# Design review: a nanobody against Synechocystis Slr7025

Target, the Slr7025 protein: MNITFKFNFMSYKHYFSPKHKPEITQAITITEPAIIFRLNKTYSTNLSQQEIYDITRSDWILGHRREKAEYGFAAFKGVVLQVYRIDRWDFSGKVTDVGRQRWFFEGKVATEMQDYINGNISHYFKKGDRSPTKYLNC

Starting nanobody (both chains numbered sequentially): QVQLVESGGGLVQSGDSLRLSCTASGRITRNFEMGWYRQAPGKRRELVADITYDGSTIYADSVKGRFTISRDNTKDTVYLQMNSLKPEDTAVYYCNAFHTDTGDDYWGKGTQVTVSS

Predicted structure:
């Protein structure tokens, strides 16, 4: 599927740094029932594919709405790293002091969803959204 | 910013029914899940029932078939219909509102349900 790219030029001479490269990624529209997991605190570029899966799937404080999601999107700084098909959620056995349960999913890389990788999903988040998770289409 | 007020608790006999209500005094948006938890003396607070904005439900195994959760989004109110009550259902019942996008969690002060044999 062709993705229409939209981007703003950055002033190259004002923002270029050897430590930072400007990245222009295409904004995407996710149409499937999904949860985006923002991995801004746990992801680094040295993680293996298995390690990315491990930090995407567990552990989350989630309500019953989790059961409506079919896909889990791993994202870092607004960019999709990988998409997983969520096969089931399991209770981790951990609860907060007020009884809220923590959950993890079992799943696998969603081979049908790979066109979403490297897409920009920043537009789904608003100023003040502090949760690392966001539900879409469910 | 959301206050939850439970009502409908009381003392009943085994086999009786009760209906709990919980009304929010703040705006409950479509991103809130509403639910009921309970805590018996000396036990952890446990989930009883949960309902999403669009009406999907989940129940603890111990109450399936006896309890029904429902929600009136126009009144910001959640209900728990409790049928065939057992002494084991004796607990303080807490209303909960959970904002699924922010993780904000709001609790009522609880209402006592006591089921005598």
């Amino acid at each position: 599927m062709n993705i229409t790219f939209k981007f703003n030029f950055m002033s190259y001479k004002h923002y270029f740094s050897p430590k930072h490269k400007p990245e222009i990624t295409q904004a995407i529209t996710i149409t499937e029932p999904a949860i985006i997991f923002r991995l801004n605190k746990t992801y680094s570029t040295n993680l293996s594919q298995q390690e990315i899966y491990d930090i995407t799937r567990s552990d989350w404080i989630l309500g019953h709405r989790r059961e409506k999601a079919e896909y889990g999107f791993a994202a870092f700084k607004g960019v999709v790293l990988q998409v997983y098909r969520i096969d089931r959620w399991d209770f981790s056995g951990k609860v907060t002091d007020v009884g809220r349960q923590r959950w993890f999913f079992e799943g696998k890389v969603a081979t049908e969803m790979q066109d979403y990788i490297n897409g920009n999903i920043s537009h789904y988040f608003k100023k003040g959204d502090r949760s690392p998770t966001k539900y879409l289409n469910c | 910013q959301v206050q939850l007020v439970e009502s409908g608790g009381g003392l009943v006999q085994s086999g009786d029914s009760l209906r709990l209500s919980c009304t929010a005094s703040g705006r409950i948006t479509r991103n809130f899940e509403m639910g009921w938890y309970r805590q018996a003396p000396g036990k952890r607070r446990e989930l009883v029932a949960d309902i999403t904005y669009d009406g999907s439900t989940i129940y603890a195994d111990s109450v399936k078939g006896r309890f029904t959760i429902s929600r009136d989004n126009t009144k910001d109110t959640v209900y728990l219909q409790m049928n065939s009550l057992k002494p084991e259902d004796t607990a303080v019942y807490y209303c909960n509102a959970f904002h699924t996008d922010t993780g904000d969690d709001y609790w009522g002060k609880g209402t006592q349900v006591t089921v005598s044999s």

All structures and binding outcomes here are predictions from modelled interfaces, not measurements.

## Round 1: E33D and D101Q

Glu33 in the binder's CDR1 lay against target Gly63, His64 and Arg65, hydrogen-bonding to the backbone of the latter two. Asp101 in CDR3 formed a salt bridge with target Lys134. Together, the substitutions were predicted to strongly disfavor complex formation, so the starting design remained the reference. No reliable pose emerged. Shorter reach at 33 or lost charge at 101 could have been responsible.

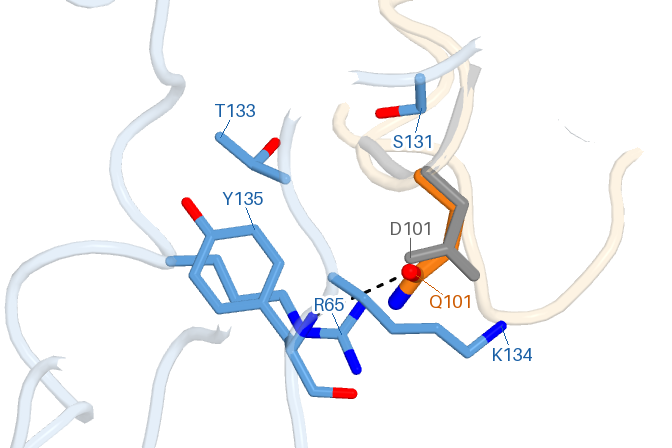
D101Q near target Arg65 and Lys134, with the old side chain gray, the new one orange and target residues blue. Here and below, any dashes link polar atoms that lie close in one sampled model; the discussion ignores those that don't recur across predictions.

## Round 2: D101Y

This time only Asp101, the partner of target Lys134, was replaced. The binder's predicted hold loosened sharply. The complex could not be modelled with confidence, perhaps because tyrosine is bulky and cannot balance the lysine's charge.

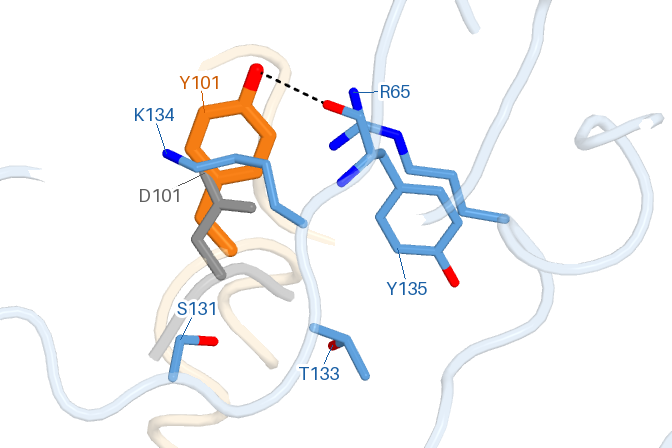
D101Y beside target Thr133, Lys134 and Tyr135.

## Round 3: E33L

Leucine replaced the glutamate that hydrogen-bonded to the backbone of target His64 and Arg65. The result was a looser predicted binder than the reference. Its placement was uncertain, but a hydrocarbon side chain cannot accept hydrogen bonds, which probably mattered.

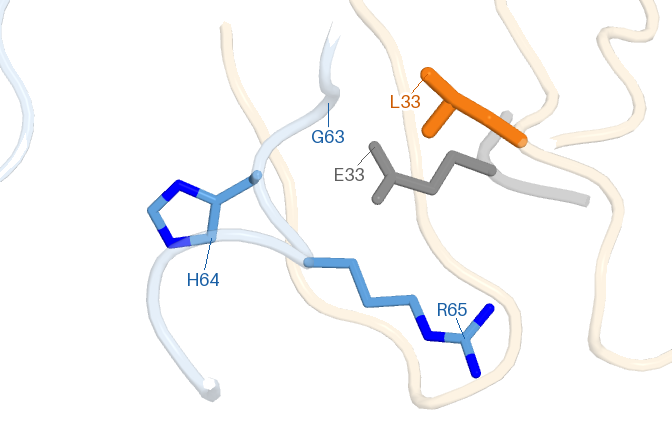
E33L beside target Gly63, His64 and Arg65.

## Round 4: T100E

Thr100 in CDR3 hydrogen-bonded to target Arg65 and rested against it and Tyr135. The T100E variant was predicted to bind much worse. No dependable pose was found. Although glutamate complements arginine in charge, it may have been too long for this spot.

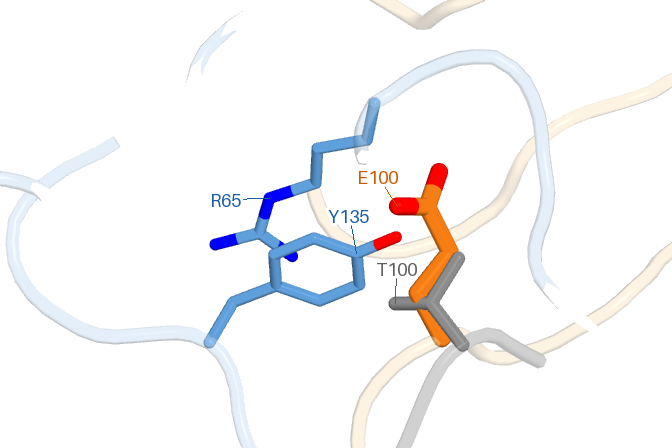
T100E with target Arg65 and Tyr135.

## Round 5: E33L and S56A

Glu33 met the target's 63–65 stretch, while Ser56 in CDR2 hydrogen-bonded to target Lys68. For predicted binding, the pair was highly detrimental, and the binder had no well-defined position. The drop exceeded that for E33L alone, suggesting that the serine hydroxyl also contributed.

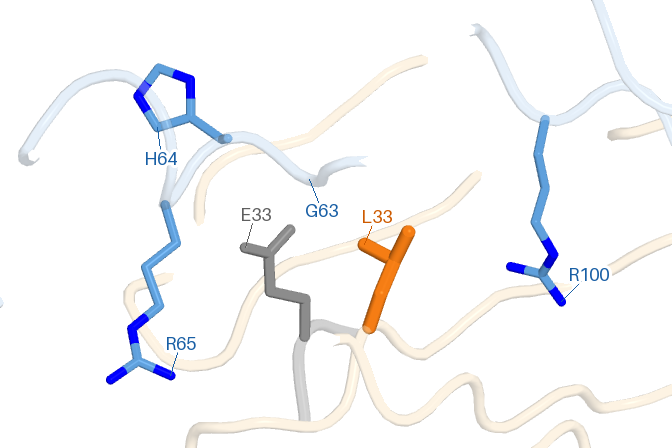
E33L with target Gly63, His64, Arg65 and Arg100.

## Round 6: E33I and T102W

Glu33 bonded to the target backbone, whereas Thr102 in CDR3 only grazed target Ser131. This form performed far worse than the reference in prediction and gave no trustworthy pose. Isoleucine removed the carboxylate again, but any harm from the large tryptophan could not be separated out.

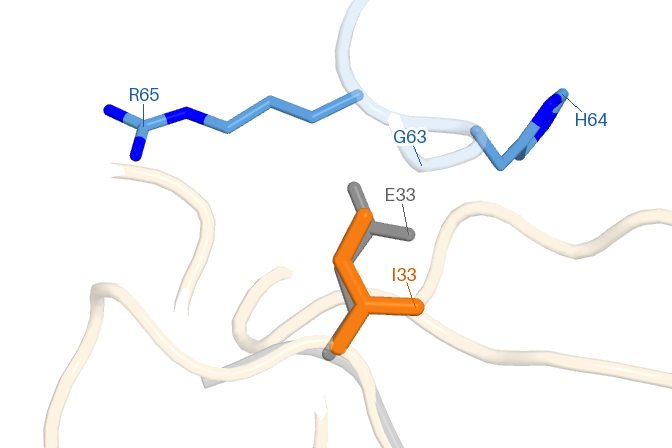
E33I near target Gly63, His64 and Arg65, with the variant laid onto the reference pose.

## Round 7: T57V

Thr57 in CDR2 hydrogen-bonded through its backbone to target His64. T57V likely left complex formation about unaffected and was not kept. Val57 only brushed His64, and packing of binder Glu33 on target Arg65 and binder Thr52 on target Lys68 lapsed. Valine shares threonine's branched shape, so the hydroxyl appeared dispensable.

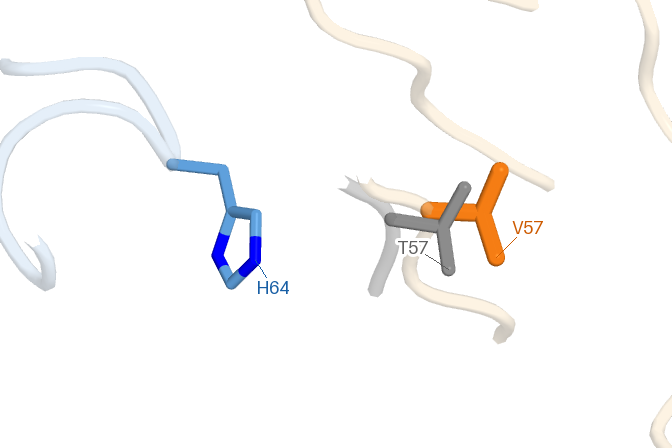
T57V near target His64.

## Round 8: S56D

Ser56 offered a neutral hydrogen bond to Lys68, in a helical part of the target. With S56D, the predicted hold tightened, and this design became the reference.

Asp56 formed a salt bridge with Lys68, while binder Asp54 lost its own bridge to that lysine and Thr52 stopped packing against it. In CDR3, Asp101 gained packing and backbone hydrogen bonds with target Thr133. The new charge pair plausibly helped, though the gain may have been shared with these distant adjustments.

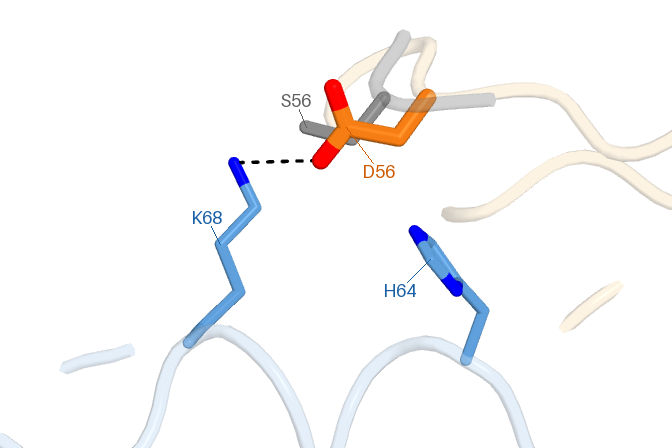
S56D with target His64 and Lys68.

## Round 9: D101T and D105T

Asp101 now engaged the target strand from Thr133 to Tyr135, including its bridge to Lys134. Asp105, also in CDR3, paired with target Arg100. The double substitution gave a far looser predicted binder than the reference. No convincing complex was obtained, probably because both charge pairs were removed, though their individual costs were unresolved.

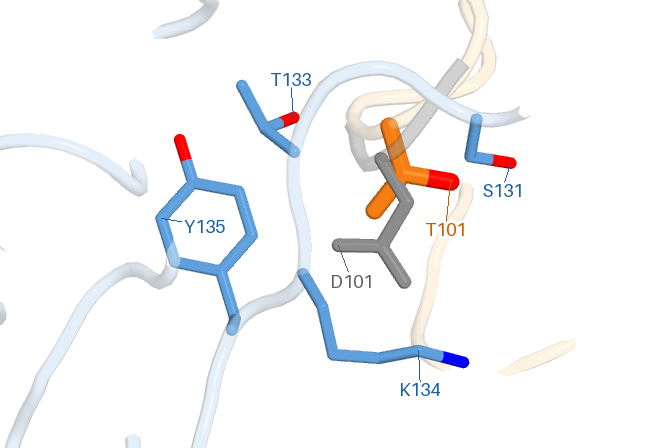
D101T beside target Ser131, Thr133, Lys134 and Tyr135.

## Round 10: T57A

In the reference, Thr57 had no consistent contact with the target. The T57A variant was predicted to bind worse. Ala57 hardly reached target His64, binder Phe98 left target Leu62, and Asp101 lost its backbone bonds to target Thr133. Local contacts did not explain the decline. Since valine had been tolerated earlier, a branched side chain may have helped shape CDR2.

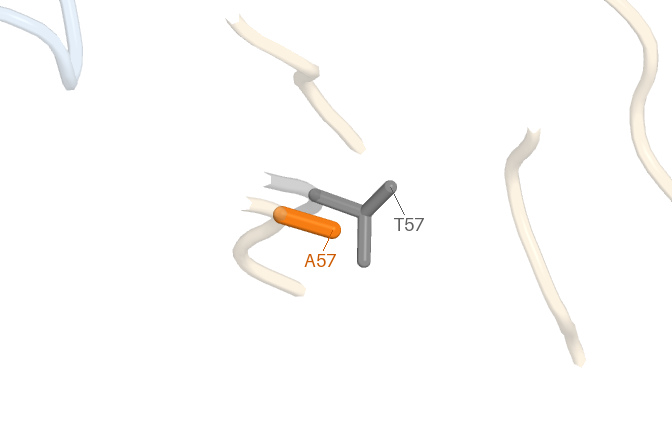
T57A, with no target residue close enough to be drawn.

## Round 11: R30K and T100E

Arg30 in CDR1 made backbone-mediated hydrogen bonds with target Arg65 and Cys138, while sitting near the like charge of Arg65. Thr100 contacted target Arg65 and Tyr135. The combination was severely detrimental to predicted binding and left the pose unresolved. T100E had done similar damage alone, so little could be learned about R30K.

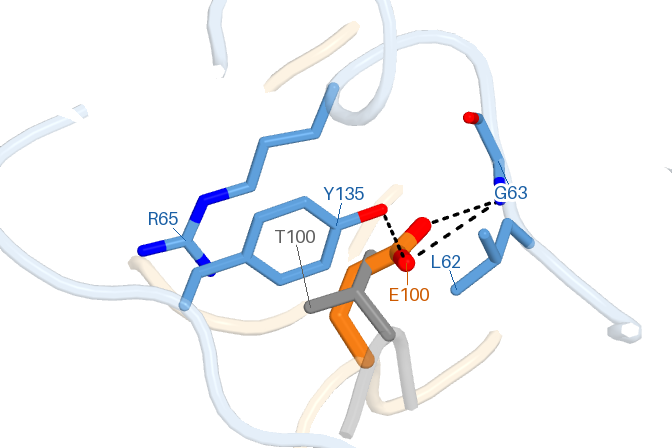
T100E among target Leu62, Gly63, Arg65 and Tyr135.

## Round 12: E33V and D50W

Glu33 still held the backbone of target His64 and Arg65, and Asp50 in CDR2 lightly touched that histidine. The modelled form performed far below the reference, with no credible docking. Lost hydrogen bonds, crowding by tryptophan or both may have been the cause.

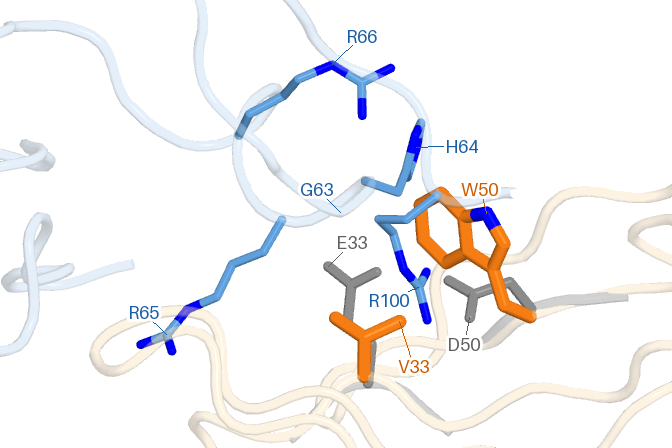
E33V and D50W near target Gly63 to Arg66 and Arg100, with the variant laid onto the reference pose.

## Round 13: D101Y

This substitution was repeated in the S56D background, where Asp101 contacted target Thr133, Lys134 and Tyr135. It was again predicted to disfavor complex formation heavily, and the pose was unreliable. The added salt bridge in CDR2 apparently could not compensate for disrupting this CDR3 contact.

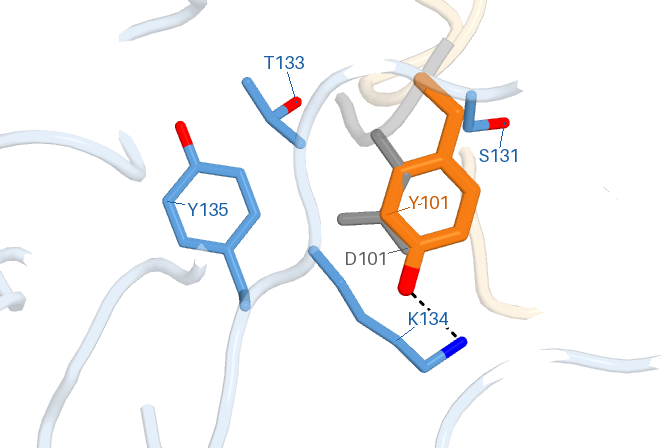
D101Y with target Ser131, Thr133, Lys134 and Tyr135.

## Round 14: T52D and D56Y

In CDR2, Thr52 rested on target His64 and Asp56 paired with target Lys68. With both replaced, the predicted hold loosened.

Asp52 made only glancing contact with His64 and Lys68, and Tyr56 lay against His64. Binder Asp54 regained its bridge to Lys68, but Phe98 lost contact with target Leu62 and Gly63. The new aromatic contact seemingly did not repay the losses, though neither substitution was tested alone.

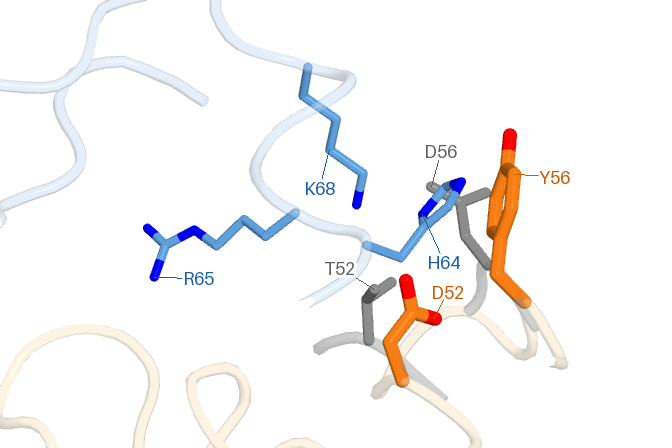
T52D and D56Y with target His64, Arg65 and Lys68.

## Round 15: T57A and I58E

Thr57 lacked a steady target partner, and its CDR2 neighbor Ile58 leaned on target His64. The resulting design was a tighter predicted binder and became the reference.

Glu58 kept the His64 packing and added a salt bridge to target Arg66, while Ala57 merely skimmed His64. Binder Asp50 gained a hydrogen bond to the His64 backbone, and framework Tyr37 and Arg45 settled against target Gly99 and Val98, respectively. Glu33 stopped packing on His64, and Phe98 left target Ile61. Because T57A alone had hurt in the same background, I58E probably drove the gain, its long side chain supplying both packing and a complementary charge.

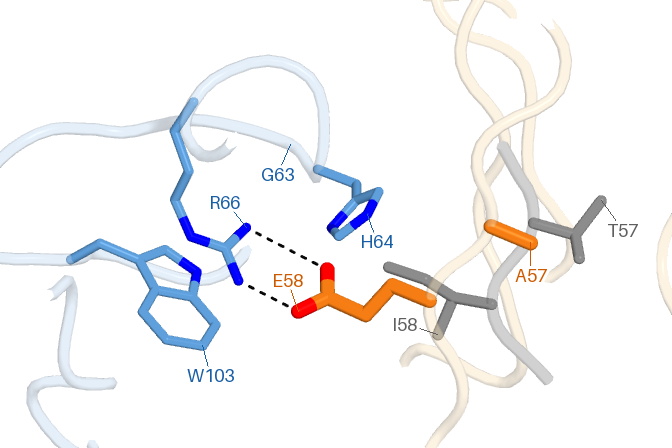
I58E and T57A with target Gly63, His64, Arg66 and Trp103.

## Round 16: T100E and D101Y

Thr100 still contacted target Arg65 and Tyr135. Asp101 retained its bridge to target Lys134 and now made backbone bonds with target Arg130 and Ser131, close to the like charge of Asp129. The variant was predicted to bind much worse and could not be placed reliably. Each substitution had been damaging alone, and any relief of repulsion from Asp129 was evidently insufficient.

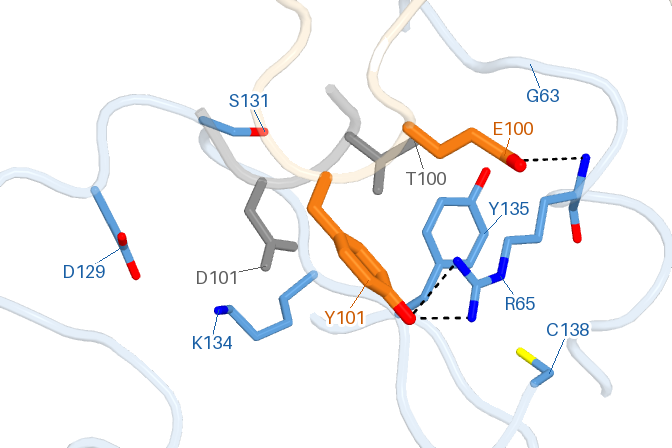
D101Y and T100E near target Arg65, Asp129, Lys134 and Tyr135.

## Round 17: E33V

Glu33 lay against target Gly63 and Arg65 and hydrogen-bonded to the Arg65 backbone. For predicted binding, E33V was highly detrimental. No firm pose emerged. As with leucine, loss of the carboxylate was the likely cause.

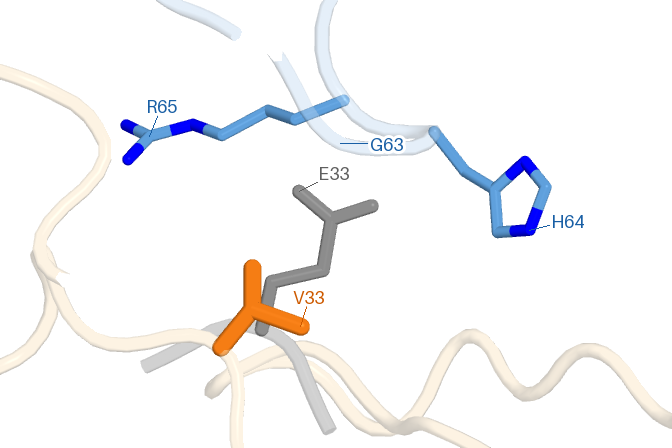
E33V beside target Gly63, His64 and Arg65.

## Final design

The best design came from round 15 and carried S56D, T57A and I58E. It was predicted to bind far better than the start, with a confidently modelled interface.

Final sequence: QVQLVESGGGLVQSGDSLRLSCTASGRITRNFEMGWYRQAPGKRRELVADITYDGDAEYADSVKGRFTISRDNTKDTVYLQMNSLKPEDTAVYYCNAFHTDTGDDYWGKGTQVTVSS

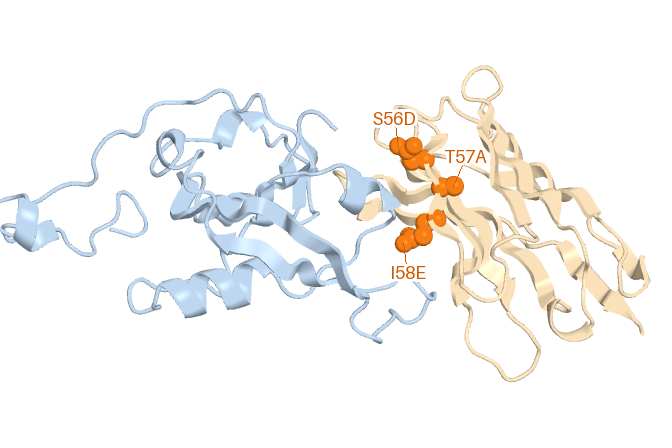
The final complex, with the target pale blue, the binder pale orange and side chains differing from the start as orange spheres.

## What the target wants

The predictions favored acidic side chains facing the target's basic residues. In CDR2, Asp56 joined Asp54 at target Lys68, and Glu58 reached target Arg66 while packing on His64. In CDR3, Asp101, Asp104 and Asp105 paired with target Lys134, Arg130 and Arg100, respectively. Binder Tyr37, Asn96 and Phe98 also surrounded Arg100, and Trp107 covered target Val98, though these four were never varied.

Fit appeared to matter as much as charge. Around target Arg65, the models favored glutamate at binder position 33, which reached the backbone, and a small polar threonine at 100. They argued against hydrophobic residues at 33, glutamate at 100 and replacing Asp101, especially with tyrosine. Ala57 was carried along with Glu58 without showing any merit of its own, so threonine or valine there would be worth testing.